The target was a plasmid stabilization protein from Alphaproteobacteria.

Target sequence: MAGASKPLVWAPRATKDLRDIWTYFARVASIEVADKILHEIDQVTARLSDRSHLGRPRDEVKAGLRGVLAQPYTVFYRVTDTTVEIVRVLHERRDFPAVLKRDGD

Starting nanobody, numbered sequentially along the chain: QVQLQESGGGLVQAGGSLRLSCAASGSTSSIDVMGWYRQAPGKEREFVAGIEPTGFTFYADSVKGRFTISRDNDTVYLQMNSLKPEDTAVYYCAAELIDDDGYDDDESYWGQGTQVTVSS

This is the structural model for those sequences.
Amino acid sequence: MAGASKPLVWAPRATKDLRDIWTYFARVASIEVADKILHEIDQVTARLSDRSHLGRPRDEVKAGLRGVLAQPYTVFYRVTDTTVEIVRVLHERRDFPAVLKRDGD
Amino acid sequence: QVQLQESGGGLVQAGGSLRLSCAASGSTSSIDVMGWYRQAPGKEREFVAGIEPTGFTFYADSVKGRFTISRDNDTVYLQMNSLKPEDTAVYYCAAELIDDDGYDDDESYWGQGTQVTVSS
Repeated sequence: MAGASKPLVWAPRATKDLRDIWTYFARVASIEVADKILHEIDQVTARLSDRSHLGRPRDEVKAGLRGVLAQPYTVFYRVTDTTVEIVRVLHERRDFPAVLKRDGD
Repeated sequence: QVQLQESGGGLVQAGGSLRLSCAASGSTSSIDVMGWYRQAPGKEREFVAGIEPTGFTFYADSVKGRFTISRDNDTVYLQMNSLKPEDTAVYYCAAELIDDDGYDDDESYWGQGTQVTVSS
């Protein structure tokens, strides 16, 4: 379905990932830096509602999953008939297959 | 245990440049973020710049575009250009150790500080 906008849905674990990211940068830097990191992730994910294939397929990590970069994080998501679901937001240093398999997603 | 040794502070004219260095020694394999903070007289310590082992950098708004943080193994540098009198402070190197997810701050290490004075 080309060109159709789909609402973004955030999985609870992805929301927790964002809170953990904010807390980390607030500790190792400042609230100002933490807010900017989350703002950049939000900007990247907001584009997915209109351009859900912007990220590349990541079937090697988990079947049906796509990923888009918001350095130093990858935003993992999947596209359904009606939604774009944000599944996780993971730091580039993580072992993505291991993390996503362990989570049961 | 991690020890941090700062160097490179001094007196410089406004508009000038300085380069700070911070060498880490000891059990450095667990270091995650290294960075710089500063404290001017009578003010709270504030974050300046940080760098992750992967090379990802982040800055306070007040220094972005003028300061550049870089890392060579266990030594971190802060190149400070276009210095202003308001940059006058004691600059502290800091290192955060990684735990499993990188979200828990159980151990932080600090250097002794190096004075930077920018004359108008």

All structures and changes in binding described here were computed from modelled interfaces, not measured.

The first mutant changed binder Phe56 to Ile and Phe58 to Val, both in CDR2. Phe56 had rested against target Phe25, Ile37, Gln71 and Pro72, and Phe58 against target Phe25, Val28, Ala29 and Val33. The pair was predicted to be very harmful, so the starting design remained the parent, the best design so far. No reliable complex emerged, possibly because smaller, branched side chains could not cover this largely nonpolar patch.

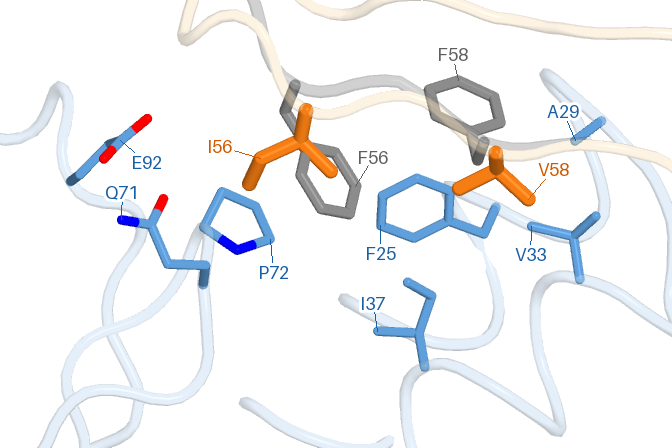
Phe56 to Ile and Phe58 to Val near target Phe25, Val33, Ile37 and Pro72, with old side chains gray, new ones orange and target residues blue. The close-ups each come from a single predicted structure, whose polar contacts are dashed; the discussion ignores those that don't recur across predictions.

Binder Val33 to Asp, in CDR1, was combined with Phe58 to Leu and, in CDR3, Tyr103 to Arg. The valine had touched target Val28 and Phe58 the nonpolar patch, while Tyr103 had no stable partner. This mutant was predicted to be very harmful and could not be placed with confidence. Burying a carboxylate or losing the Phe58 ring could each have contributed.

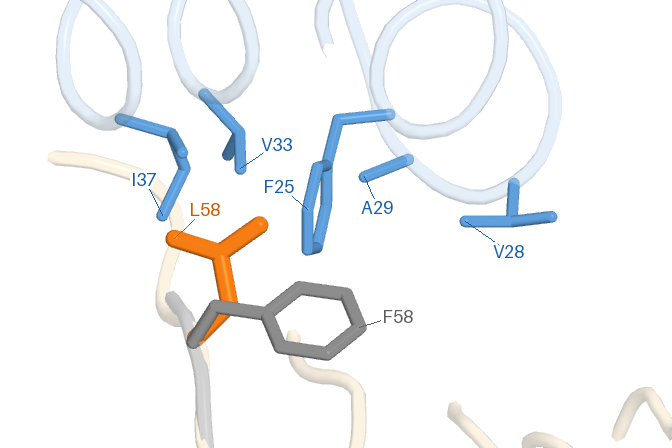
Phe58 to Leu near target Phe25, Val28, Ala29 and Val33.

Binder Val33 to Leu, alone, altered the residue touching target Val28. It was predicted to be strongly harmful, with no dependable binding mode. Since leucine is also hydrophobic, size or shape was the likely problem.

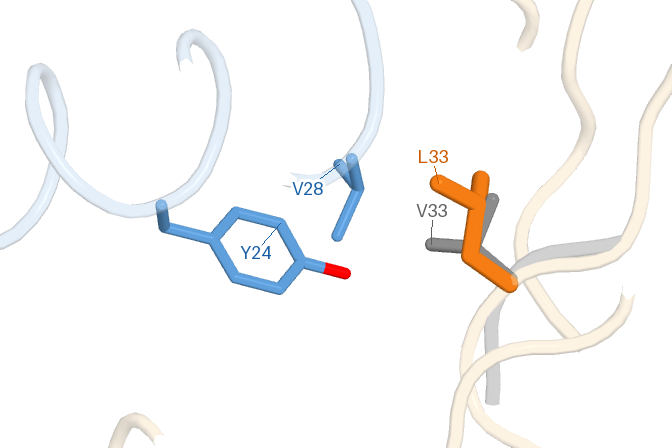
Binder Val33 to Leu beside target Tyr24 and Val28.

In CDR2, Thr54 to Val replaced a residue that had hydrogen-bonded to target Glu92. It was predicted to be very harmful, leaving the binder's position uncertain. Valine resembles threonine in shape, suggesting that the missing hydroxyl mattered.

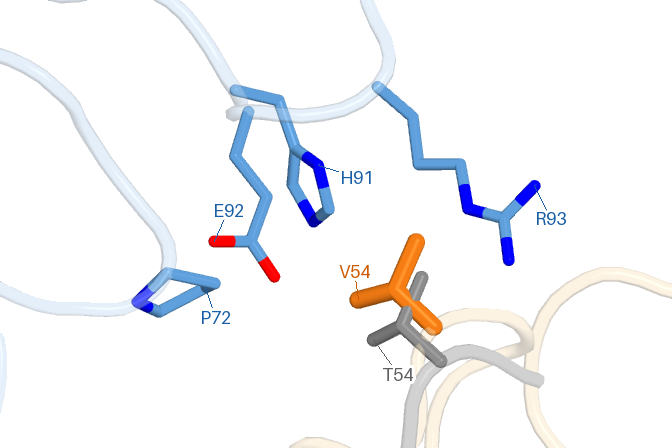
Thr54 to Val near target His91, Glu92 and Arg93.

Binder Tyr59 to Ile, in CDR2, came with Asp101 to Ser, in CDR3. Tyr59 had grazed target Val33 and Lys36, and Asp101 had made no lasting contact. The model predicted the pair to be very harmful and found no convincing complex. The parent's contacts did not explain so large an effect.

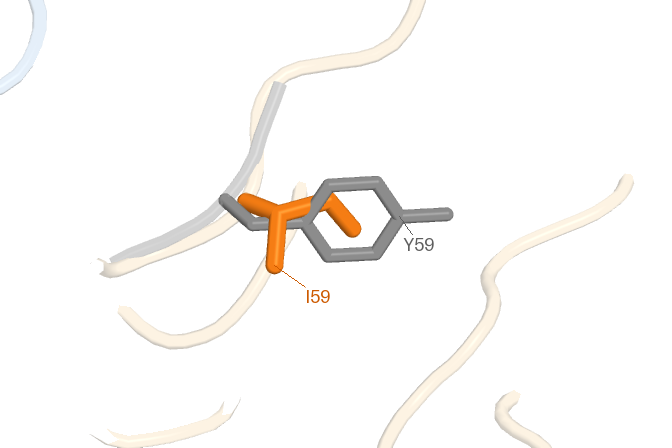
Tyr59 to Ile, with no target residue near enough to be shown.

Binder Thr54 to Val was then paired with Phe56 to Trp, at positions that had contacted target Glu92 and the surface around target Pro72, respectively. Together they were predicted to be very harmful, and the interface was poorly defined. Valine alone had already been damaging, so the effect of the larger ring could not be separated.

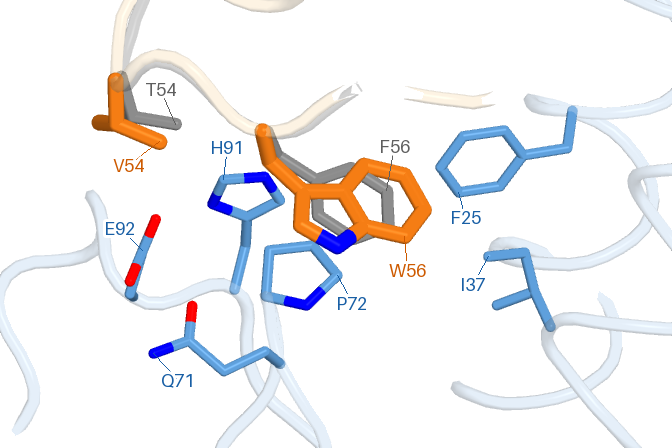
Thr54 to Val and Phe56 to Trp near target Phe25, Pro72, His91 and Glu92.

Binder Val33 to Ile added one carbon to the side chain facing target Val28. This was predicted to be severely harmful, and no trustworthy placement resulted. Isoleucine keeps valine's branching, so the site probably had little spare room.

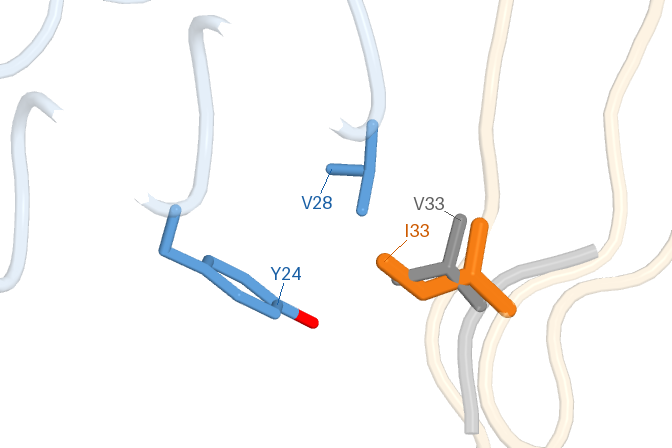
Binder Val33 to Ile beside target Tyr24 and Val28.

The next mutant combined Glu52 to Met and Thr54 to Asp in CDR2. Glu52 had lain against target His91 and hydrogen-bonded to it, while Thr54 had bonded to target Glu92. The combination was predicted to be harmful. Met52 met target Pro72 and His91, and Asp54 took over the hydrogen bond to His91. Binder Asp32 moved its salt bridge from target Arg93 to Arg94, binder Val33 shifted from target Val28 to Tyr24, and binder Phe56 lost target Phe25. The lost nonpolar contacts may have outweighed the gains.

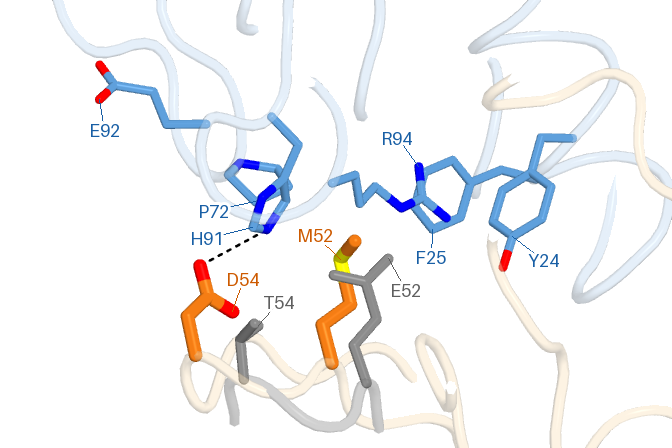
Glu52 to Met and Thr54 to Asp near target Pro72, His91 and Glu92.

Binder Val33 to Asn was tested with Glu96 to Phe and Gly102 to Phe, the latter two in CDR3. The valine and glutamate had both touched target Val28, whereas the glycine had no regular partner. The set was predicted to be harmful. Asn33 hydrogen-bonded to target Tyr24, Phe96 stayed against target Val28, and Phe102 reached target His91 and Arg94. These contacts did not explain the decline, though a polar amide in place of valine may have been costly.

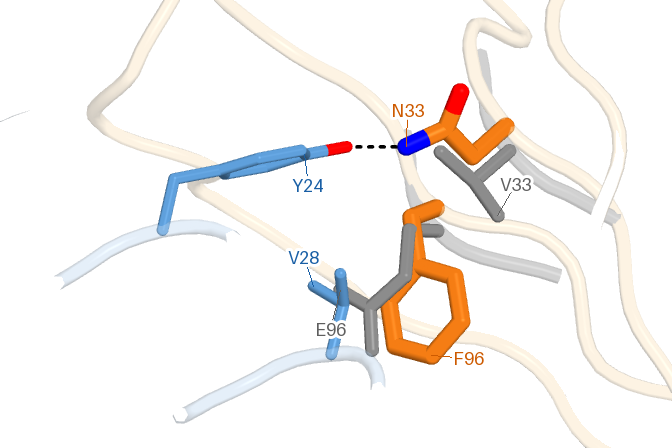
Binder Val33 to Asn and Glu96 to Phe beside target Tyr24 and Val28.

Pro53 to Arg changed a CDR2 residue with no consistent target contact. It was predicted to be helpful, and this mutant became the parent. Arg53 found no steady partner either, but binder Val33 and Glu52 now leaned on target Tyr24, and binder Thr54 on target Arg93. Binder Asp32 lost its bonds to those two target residues. Removing the rigid proline may have let the loop settle differently.

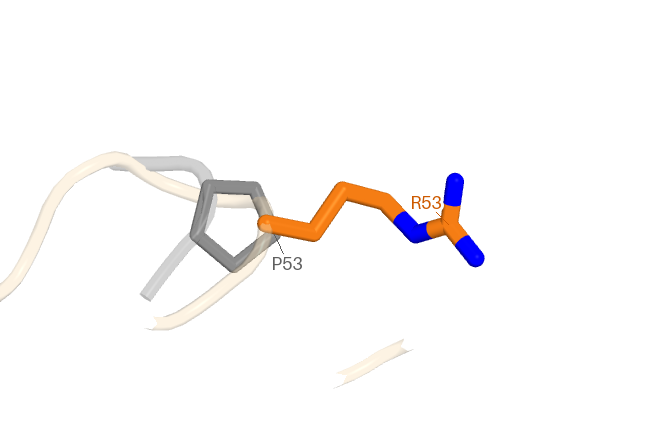
Pro53 to Arg, with no target residue near enough to be shown.

On the Arg53 parent, binder Val33 to Phe was combined with Thr54 to Asp. The valine had contacted target Tyr24 and Val28, and the threonine target Arg93. The replacements were predicted to be very harmful, giving no reliable complex. Crowding by the bulky ring was one possible cause, and the added charge another.

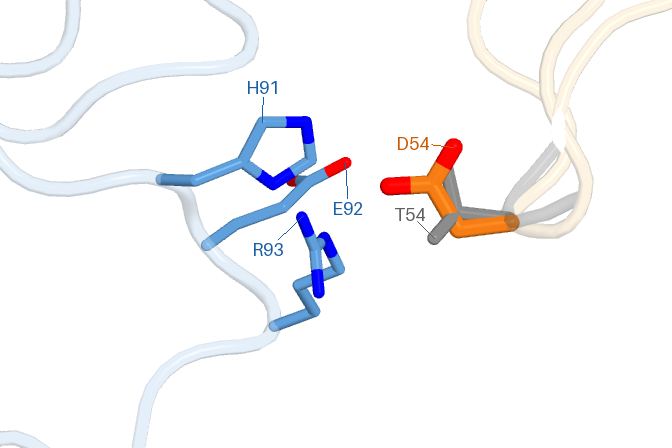
Thr54 to Asp near target His91, Glu92 and Arg93.

Binder Thr54 to Asp was next made alone, at the position resting on target Arg93. It was predicted to be strongly harmful, and the binding mode was unresolved. Aspartate could therefore have accounted for the preceding result. With binder Glu52 and target Glu92 nearby, it may have concentrated too much negative charge.

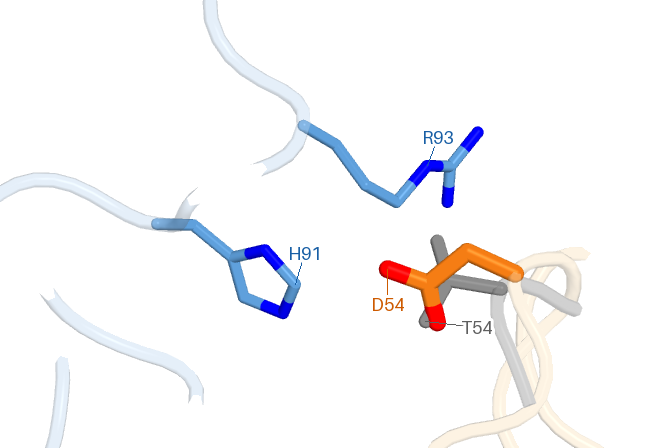
Thr54 to Asp near target His91 and Arg93.

Binder Val33 to Leu and Phe58 to Ser altered the residues touching target Tyr24 and Val28 and the patch around target Phe25, respectively. This mutant was predicted to be very harmful and had no well-defined interface. Leucine had been damaging in the starting design, and serine probably left the nonpolar patch uncovered.

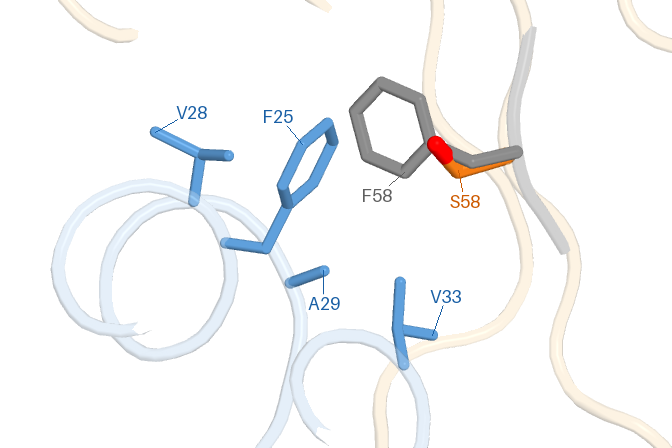
Phe58 to Ser near target Phe25, Val28, Ala29 and Val33.

Another mutant carried binder Phe58 to Lys, Tyr59 to Ser and Tyr103 to Ile. Phe58 had covered the same patch, Tyr59 had brushed target Val33, and Tyr103 had lacked a stable contact. The three together were predicted to be severely harmful, with no dependable placement. A charged lysine probably suited that surface poorly, although its effect was not isolated.

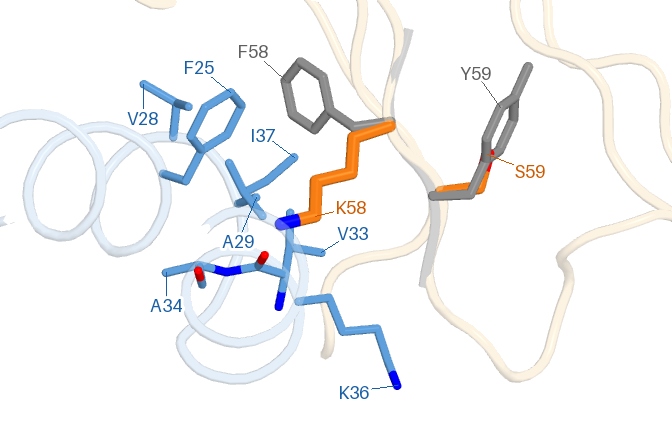
Phe58 to Lys and Tyr59 to Ser near target Phe25, Val33, Lys36 and Ile37.

In CDR3, Glu96 to Phe was paired with Asp104 to Asn. Glu96 had lain against target Val28, and Asp104 had no persistent partner. The pair was predicted to be helpful, and both replacements entered the parent. Phe96 kept the Val28 contact, Asn104 skimmed target Arg27, and binder Asp32 regained its hydrogen bond to target Tyr24, while binder Ile98 lost its packing there. A ring plausibly suited the target valine better than a carboxylate, though Phe96 was never tested alone and had also appeared in a harmful combination.

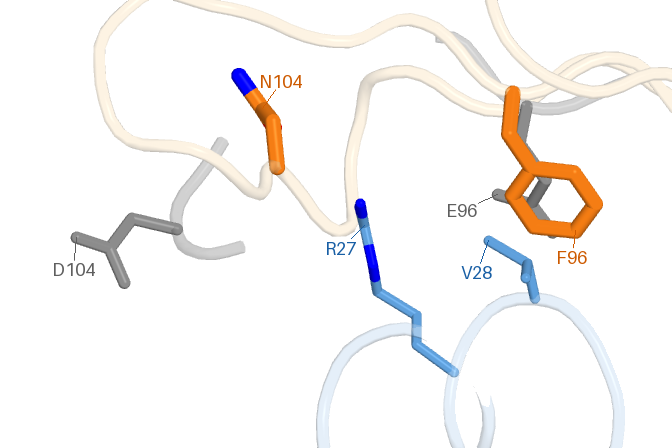
Glu96 to Phe and Asp104 to Asn beside target Arg27 and Val28.

Binder Glu52 to Met and Thr54 to Asp were then combined with the reversion Asn104 to Asp. Glu52 had touched and hydrogen-bonded to target Tyr24 and His91, Thr54 had rested on target Arg93, and Asn104 had just reached target Arg27. The mutant was predicted to be helpful and became the parent. Met52 nestled against target Phe25, Pro72 and His91, and Asp54 hydrogen-bonded to His91. Asp104 lay on target Tyr24 and, along with binder Asp106, formed a salt bridge to target Arg27. Removing the charge of Glu52 may have made Asp54 tolerable. The same CDR2 pair had been harmful in the starting design, so its value apparently depended on Arg53, Phe96 or both.

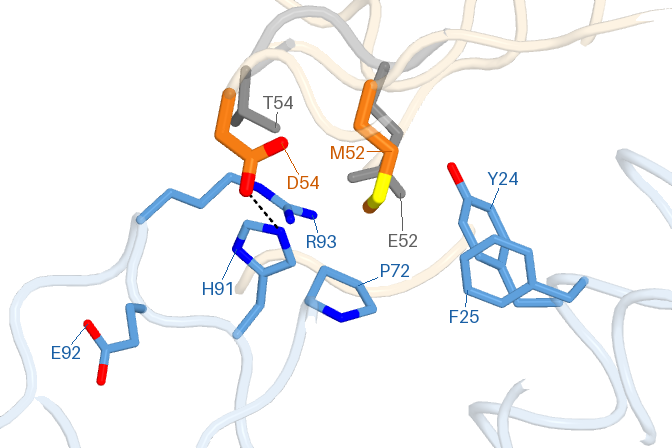
Glu52 to Met and Thr54 to Asp near target Tyr24, Phe25, Pro72 and His91.

Binder Asp32 to Gln, in CDR1, came with Ile98 to Trp and Asp104 to Arg, in CDR3. Asp32 had hydrogen-bonded to target Tyr24 and paired with target Arg93, Ile98 had grazed both, and Asp104 had engaged target Tyr24 and Arg27. These replacements were predicted to be harmful. All three new side chains made only glancing contacts, and binder Val33 and Phe96 lost their packing against target Val28 and Arg27, respectively. Giving up two salt bridges and placing a positive charge near Arg27 were likely causes.

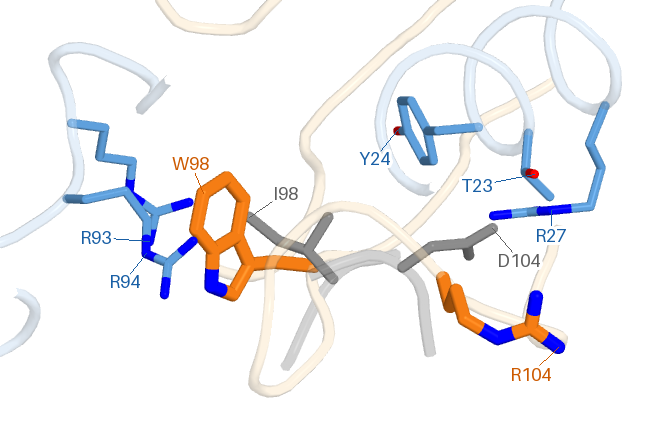
Ile98 to Trp and Asp104 to Arg near target Tyr24, Arg27, Arg93 and Arg94.

Binder Phe58 to Val and Phe96 to His replaced one ring lying on target Phe25, Ala29 and Val33 and another on target Arg27 and Val28. The model predicted this to be very harmful and produced no credible complex. Either replacement could have removed needed hydrophobic surface.

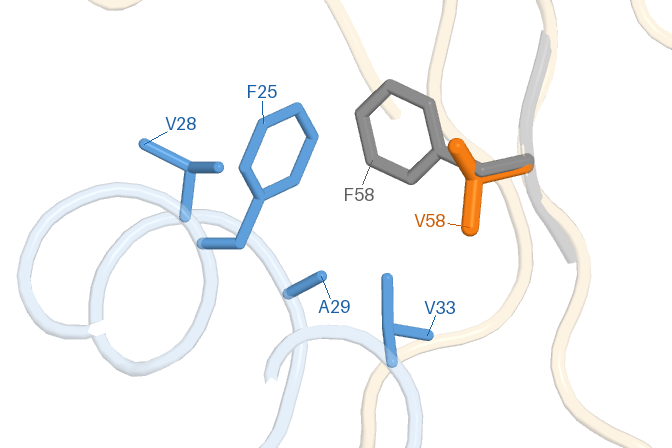
Phe58 to Val near target Phe25, Val28, Ala29 and Val33.

Binder Phe56 to Ile and Phe58 to Ile were combined with Tyr103 to Pro. Phe56 had contacted target Ile37, Gln71 and Pro72, Phe58 had covered its usual patch, and Tyr103 had lightly touched target Asp20, Arg88 and Arg94. The mutant was predicted to be very harmful and could not be positioned reliably. The missing rings were a plausible cause, though proline might also have distorted CDR3.

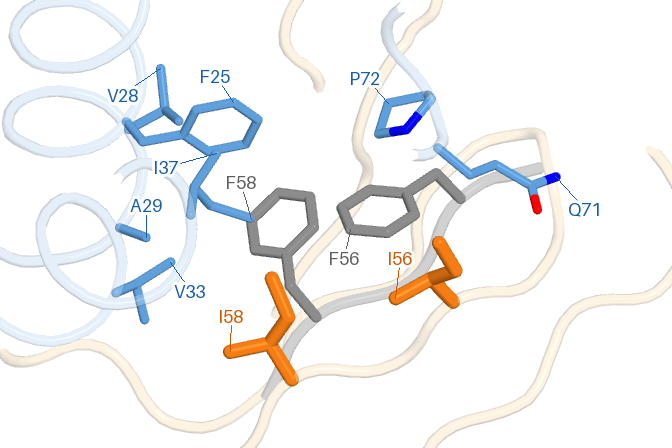
Phe56 to Ile and Phe58 to Ile near target Phe25, Val33, Ile37 and Pro72.

The best design overall carried Glu52 to Met, Pro53 to Arg, Thr54 to Asp and Glu96 to Phe. It had a confidently modelled interface and was predicted to be far better than the starting nanobody.

Final sequence: QVQLQESGGGLVQAGGSLRLSCAASGSTSSIDVMGWYRQAPGKEREFVAGIMRDGFTFYADSVKGRFTISRDNDTVYLQMNSLKPEDTAVYYCAAFLIDDDGYDDDESYWGQGTQVTVSS

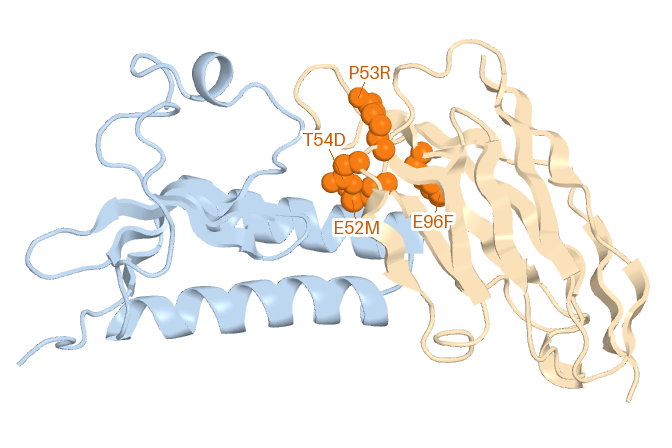
The final complex, with the target pale blue, the binder pale orange and side chains that differ from the start as orange spheres.

The predictions favored a binder that covered the nonpolar surface around target Phe25, Val28, Ala29, Val33, Ile37 and Pro72, using phenylalanines at binder positions 56, 58 and 96, methionine at 52 and a compact valine at 33. In the framework, which was never varied, Phe47 extended this packing, Tyr37 hydrogen-bonded to the backbone of target Val28, and Asp61 paired with target Lys36. Around this core, the favored design used acidic side chains: binder Asp32 for target Tyr24 and Arg93, binder Asp104 and Asp106 for target Arg27, and binder Asp54 for target His91. Arginine was preferred to proline at binder position 53, probably for an indirect reason.

The predictions disfavored enlarging binder Val33, putting valine at position 54, and introducing Asp54 while Glu52 remained. Every mutant that replaced binder Phe56, Phe58 or Tyr59 was also predicted to be very harmful, although none of these positions was changed alone.